The starting design was an 81-residue minibinder containing a small β-sheet, and it had no reliably predicted position on its target, the sulfate transporter/antisigma-factor antagonist STAS protein from Rhodospirillales. All structures and binding outcomes described here were computed, and none was measured by experiment.

The target sequence, possibly a single domain of the protein, was: MGQDEIGDLGIIHLDGAQTLRTADETYSKLREEGGRYAVLEIDCLGVTEVDLSFIQMLIAARTRARSMGRTLRLAHPASGALLEALERGGFLTGIPDQATDQAFWLQPEKA

The starting binder sequence was: SLRVYDAFVEDEDGRLEEMIIDIDPYPGSDDERIKSIVVLVGGSFAFAVGTRDEILEKLKGRLSPRQLKVVEEALDEYLAQ

Predicted structure:
Amino acid sequence: MGQDEIGDLGIIHLDGAQTLRTADETYSKLREEGGRYAVLEIDCLGVTEVDLSFIQMLIAARTRARSMGRTLRLAHPASGALLEALERGGFLTGIPDQATDQAFWLQPEKA
Amino acid sequence: SLRVYDAFVEDEDGRLEEMIIDIDPYPGSDDERIKSIVVLVGGSFAFAVGTRDEILEKLKGRLSPRQLKVVEEALDEYLAQ
């Protein structure tokens, strides 16, 4: 395991609008930092606007991290604009105890 | 349900370029033909919502013809389920 070149935990702080217009910049951050850490946390507390593209980007990035044996998770439970977008998009519907994906958004406990 | 396709496409220089394609039902529409798609390729992110043909048309200016062909194949595989 390449621990001497891979950090244990990294964090990305996202702010402002996280929409399709800003998606290239955000994805670049995720890709760059995702190669450096066994666990990458995404802090969305400063995010003020969210559209479907951001939600799907995080889902895709999580899936990519998992395929590489790495973890991507939120630094905090979804709140504010992110939570509202998740609710509008139907990502939180259903029985809460059935979905590991709901835990990704609402229960991002450390490993 | 989430379906992710991991594919490779040659760029203009003959180098292989990884593509990640994530296709999902679109929850904002009652029309089952409407899907959302995420494409991650190189340092770029592309996103579209629509029917199969609408998605391909929307991505035309964002993806190379080779990349778009990979997306078309992934969409057709997804829809054949």

Each new design was made from the baseline, the best design up to that point, and compared with it. Mutations were always in the binder.

## Design 1: position 40

Changing L to S at position 40, in the third strand, was disfavored by the calculation. A hydrophobic side chain became a small polar one, but neither version of the binder could be placed with confidence, so no contact could account for the difference. L40 stayed.

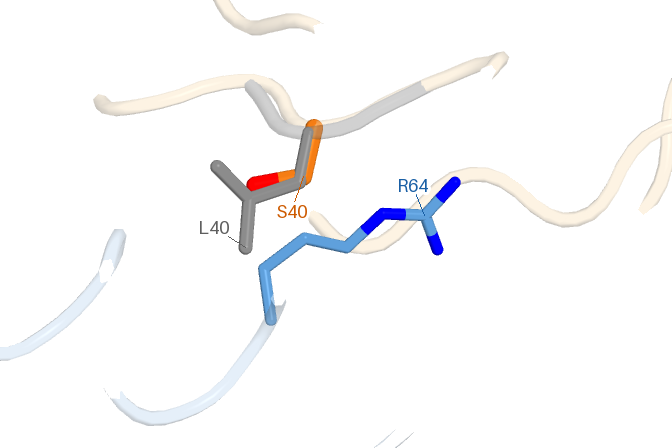
L to S at position 40 near target R64, with the old binder laid onto the new pose, the old side chain in gray, the new one in orange and target residues in blue. In every panel, a dashed line is a polar contact in that particular model; the text goes by what most predictions agree on, which may be fewer bonds.

## Design 2: positions 40 and 62

The calculation disfavored L to D at position 40 combined with R to K at position 62. The first mutation put a negative charge on the strand, while the second preserved a positive charge in a loop. The binding mode remained uncertain, and their effects could not be separated.

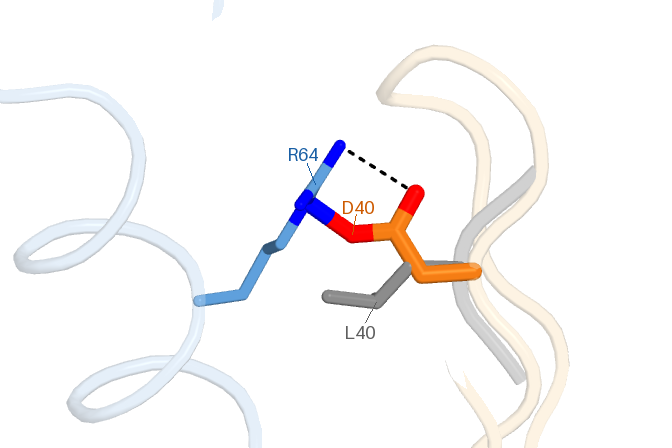
L to D at position 40 near target R64, with the old binder laid onto the new pose.

## Design 3: position 40

A mutation of L to F at position 40 was also disfavored. It kept the site hydrophobic but made it larger and aromatic. Without a dependable pose there was no structural explanation, only the observation that added hydrophobic bulk had not helped.

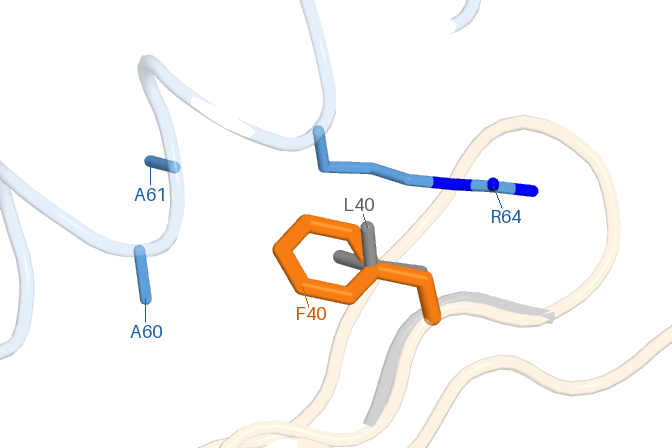
L to F at position 40 beside target A60, A61 and R64, with the old binder laid onto the new pose.

## Design 4: positions 45 and 47

F to K at position 45 and F to S at position 47 were together disfavored by the calculation. These mutations stripped two aromatic rings from the fourth strand. Such rings often supply binding surface, although no trustworthy contacts were available to show that they had done so here.

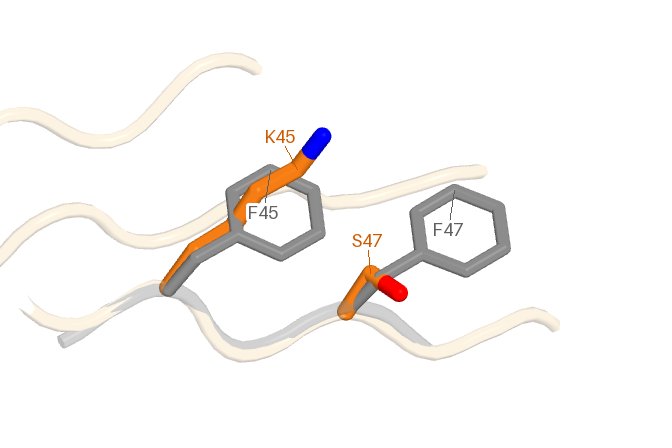
F to K at position 45 and F to S at position 47, with the old binder laid onto the new pose and no target residue close enough to draw.

## Design 5: position 38

Replacing V with Y at position 38 gave a design that the calculation disfavored. A compact, branched residue well suited to the third strand had become a large aromatic one. The binder still had no settled position, leaving the cause unclear.

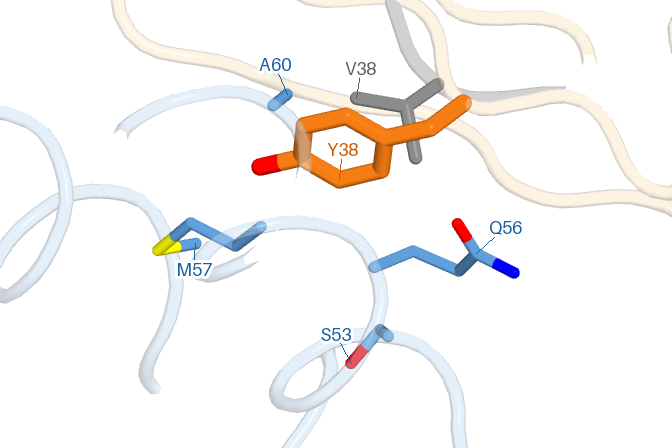
V to Y at position 38, with target S53, Q56, M57 and A60.

## Design 6: positions 43 and 45

The pairing of G to Y at position 43 with F to H at position 45 was disfavored. It added a ring to the loop preceding the fourth strand and made a ring on that strand more polar. No convincing pose emerged to explain the result, and the starting design remained the baseline.

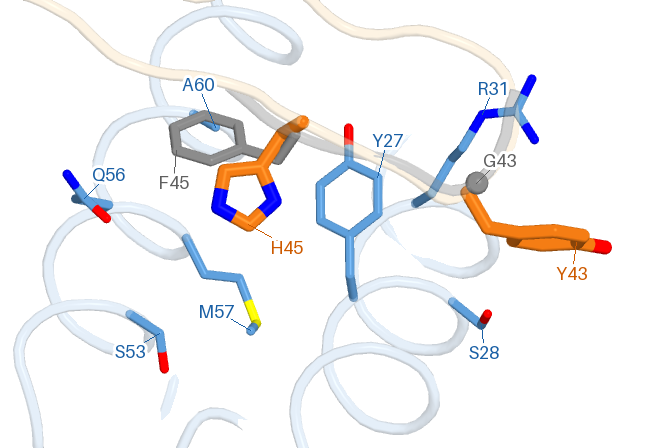
F to H at position 45 and G to Y at position 43, with target Y27, S28, R31, S53, Q56, M57 and A60 and the old binder laid onto the new pose.

## Design 7: positions 43 and 47

G to E at position 43, together with F to Y at position 47, was strongly favored by the calculation. The binder now had a defined pose, with its sheet against the target's helices. Binder E43 lay against target R31, bringing an acidic side chain to a basic one. Binder Y47 rested on target L20 and S53, a mixed patch that plausibly suited a ring bearing a hydroxyl group.

Neither mutation was tested alone, so the credit belonged to the pair. Both were carried forward in the new baseline.

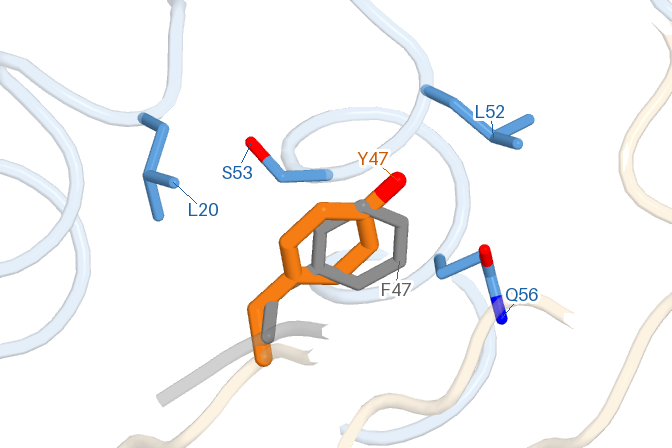
F to Y at position 47, with target L20, L52, S53 and Q56.

## Design 8: positions 22 and 43

The calculation strongly disfavored D to A at position 22 combined with E to Y at position 43. In the second strand, binder D22 had packed against target Q56 and hydrogen bonded to it through both side chain and backbone. A22 kept only the backbone bond, and nearby binder D24 lost its contacts with target Q56 and F91. Binder Y43 still touched target R31 but offered no complementary charge.

New contacts formed from binder L2, P27 and G42 to target I59, L52 and R31, respectively, but evidently did not compensate. Either the thinner network around Q56 or the lost charge pairing could have been responsible, or both.

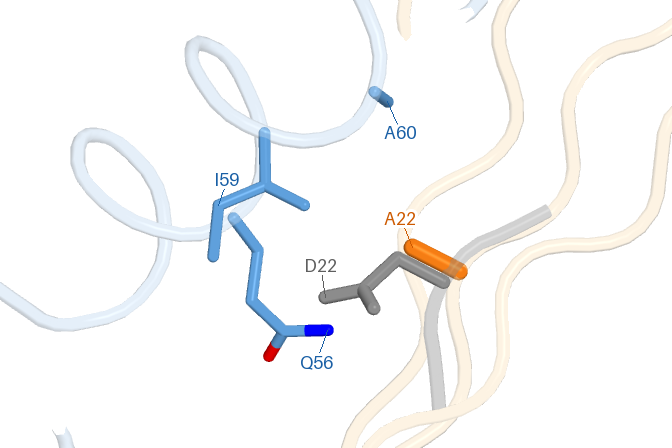
D to A at position 22, with target Q56, I59 and A60.

## Design 9: position 40

Mutating L to E at position 40 was strongly disfavored. In the baseline, binder L40 nestled against target Y27, A60 and A61, and with E40 the complex could no longer be modelled confidently. Burying a carboxylate against a ring and methyl groups would probably be costly. The earlier results with S, D and F, though obtained without a defined pose, were consistent with a site that required both hydrophobic character and the shape of leucine.

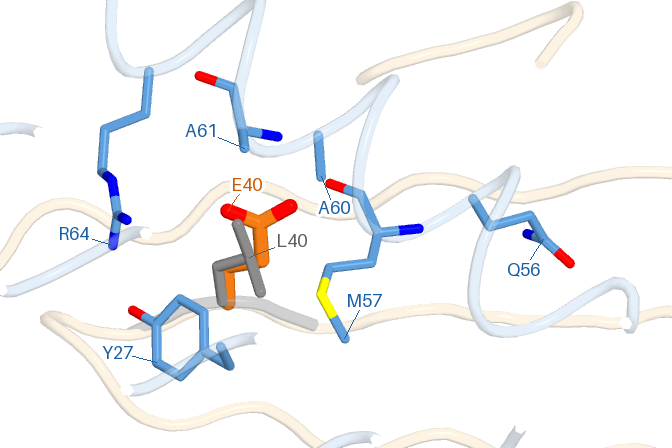
L to E at position 40, with the variant laid onto the earlier design's pose beside target Y27, Q56, M57, A60, A61 and R64.

## Design 10: position 20

I to T at position 20, in the second strand, was strongly disfavored by the calculation. Binder I20 had covered target A60, T63 and R64, whereas the smaller, more polar T20 only grazed R64. The hydrogen bonds from binder E18 to target S67 and from binder D22 to target Q56 also disappeared, while binder Y47 gained a contact with Q56. The isoleucine therefore seemed to seat the strand so that its polar neighbors could reach their partners.

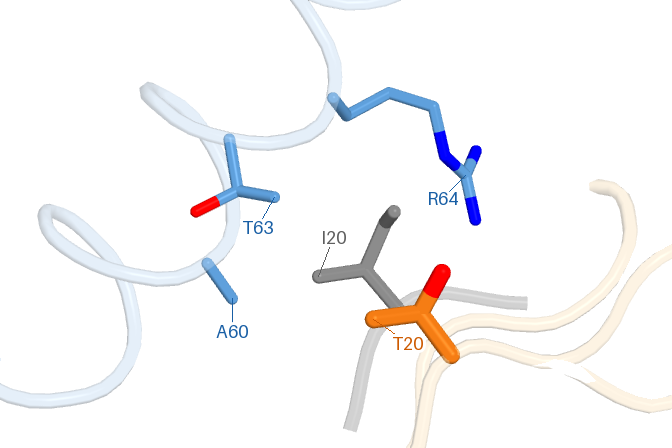
I to T at position 20, with target A60, T63 and R64.

## Design 11: position 24

The calculation favored D to M at position 24, also in the second strand. Binder D24 had hydrogen bonded to target Q56 and packed against Q56 and F91. M24 gave up the hydrogen bond but kept that packing and extended it to target L52. Elsewhere, binder L2 met target I59, binder P27 met target L52, and binder D22 gained a hydrogen bond to the backbone of target A60.

A flexible, nonpolar side chain probably suited the surroundings of L52 and F91 better than a charge did, enough to outweigh the lost bond. M24 joined E43 and Y47 in the baseline.

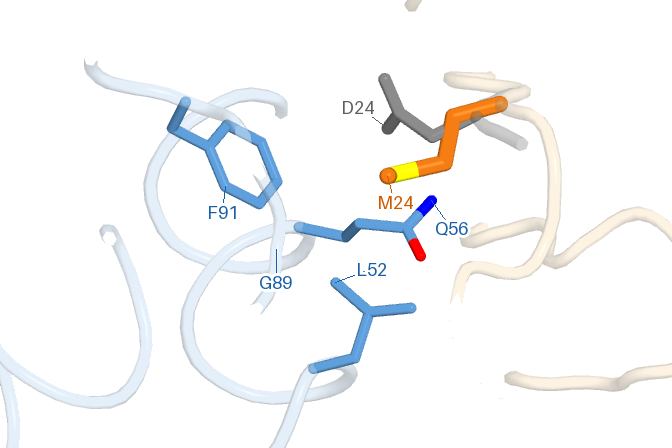
D to M at position 24, with target L52, Q56, G89 and F91.

## Design 12: positions 42 and 47

Combining G to E at position 42 with Y to V at position 47 was disfavored. In the loop, the backbone of binder G42 had hydrogen bonded to target Y27 and R31, but E42 kept only the bond to R31. The shorter binder V47 still reached target L20 but no longer S53.

The backbone of binder V41 picked up bonds to target Y27 and R64, while binder E43 lost its packing on R31 and binder D22 its bond to A60. A rearranged loop and a smaller side chain at position 47 were both plausible causes, and the baseline was kept.

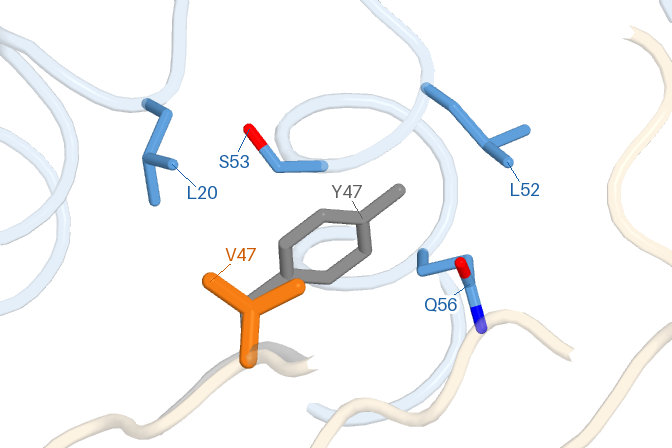
Y to V at position 47, with target L20, L52, S53 and Q56.

## Design 13: positions 22 and 42

D to S at position 22, made with G to E at position 42, was disfavored by the calculation. Binder S22 preserved the hydrogen bonding to target Q56, but lost the packing against it and the bond to the backbone of target A60. E42 again lost the backbone bond to target Y27, which binder V41 took up. Binder S36 gained a contact with target L52 as binder Y26 lost one.

The recurring shift in the loop suggested that glycine allowed a useful backbone conformation. However, E42 was never tested alone, and the shorter side chain at position 22 may have contributed.

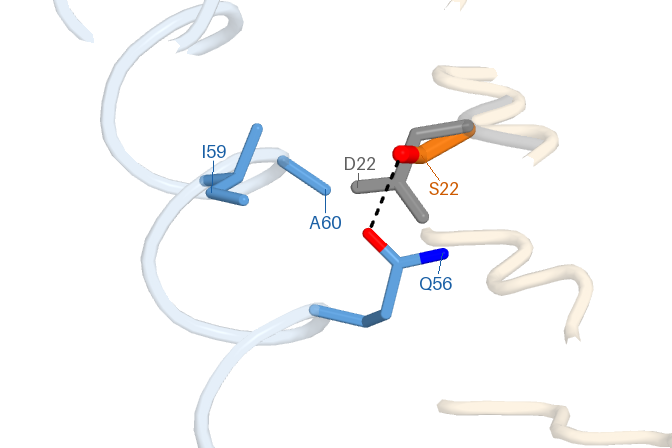
D to S at position 22, with target Q56, I59 and A60.

## Design 14: position 44

The calculation was essentially indifferent to S to Q at position 44, in the fourth strand. Both side chains only brushed target Y27, so the extra length apparently found nothing useful to engage. The baseline retained S44.

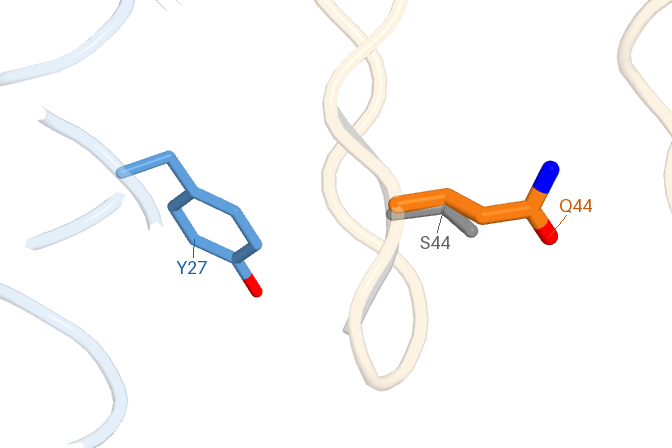
S to Q at position 44, with target Y27.

## Design 15: position 20

Changing I to A at position 20 was strongly disfavored. Binder A20 still touched target A60 but fell short of T63 and R64, and binder S36 lost its backbone hydrogen bond to target Q56. Because alanine is nonpolar, the polarity of the threonine in design 10 could not be the whole explanation at this position. Both results pointed to a need for enough hydrophobic bulk to span the patch.

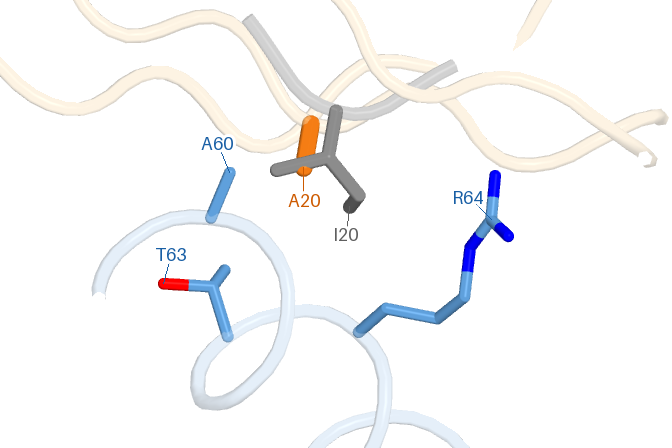
I to A at position 20, with target A60, T63 and R64.

## Design 16: position 62

R to H at position 62 was neither favored nor disfavored to any clear degree. Binder R62, in a loop, had made only glancing contact with target D24, and H62 had no consistent partner. Despite their opposite charges, R62 and D24 seemed to contribute little as a pair, and the baseline was unchanged.

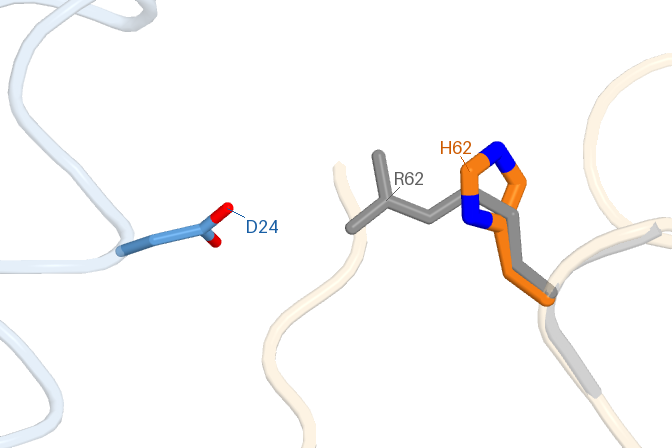
R to H at position 62, with target D24.

## The final design

The best design overall was design 11, which carried D to M at position 24, G to E at position 43 and F to Y at position 47. It was strongly favored by the calculation over the starting design, and its interface was predicted with confidence.

Its sequence was: SLRVYDAFVEDEDGRLEEMIIDIMPYPGSDDERIKSIVVLVGESFAYAVGTRDEILEKLKGRLSPRQLKVVEEALDEYLAQ

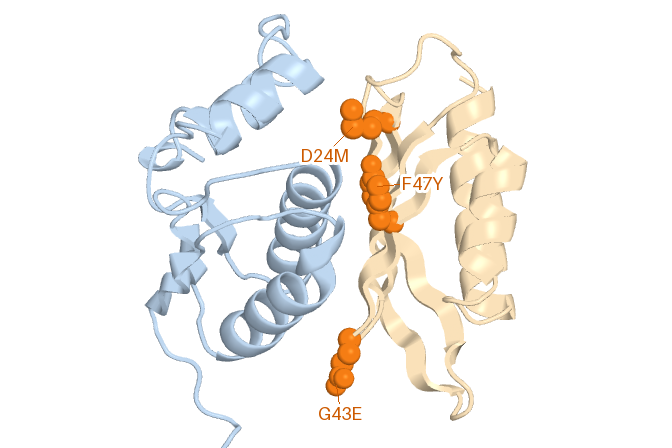
The final complex, with the target in pale blue, the binder in pale orange and the side chains that differ from the start as orange spheres.

## What the predictions favored

The predictions favored a sheet that presented well-fitted hydrophobic side chains to the target's helices. The clearest requirements were binder I20 over target A60, T63 and R64, and binder L40 against target Y27, A60 and A61. Nonpolar M24 was preferred to aspartate beside target L52 and F91. Aromatic residues completed the modelled surface, with binder F45 on target A23, Y27 and M57 and binder Y47 on target L20 and S53.

Polar contacts centered on target Q56, which hydrogen bonded with binder D22 and S36, and on target R31, which accepted a backbone hydrogen bond with binder G42 and formed a salt bridge with binder E43. The evidence for keeping D22, G42, E43, F45 and Y47 came from paired mutations and was therefore less direct.

The calculation argued most strongly against shrinking position 20 or placing an acidic residue at position 40. Designs that shortened position 22, replaced G42 or removed the rings at positions 45 and 47 were also disfavored, whereas the peripheral positions 44 and 62 tolerated the mutations tried with little change in predicted binding.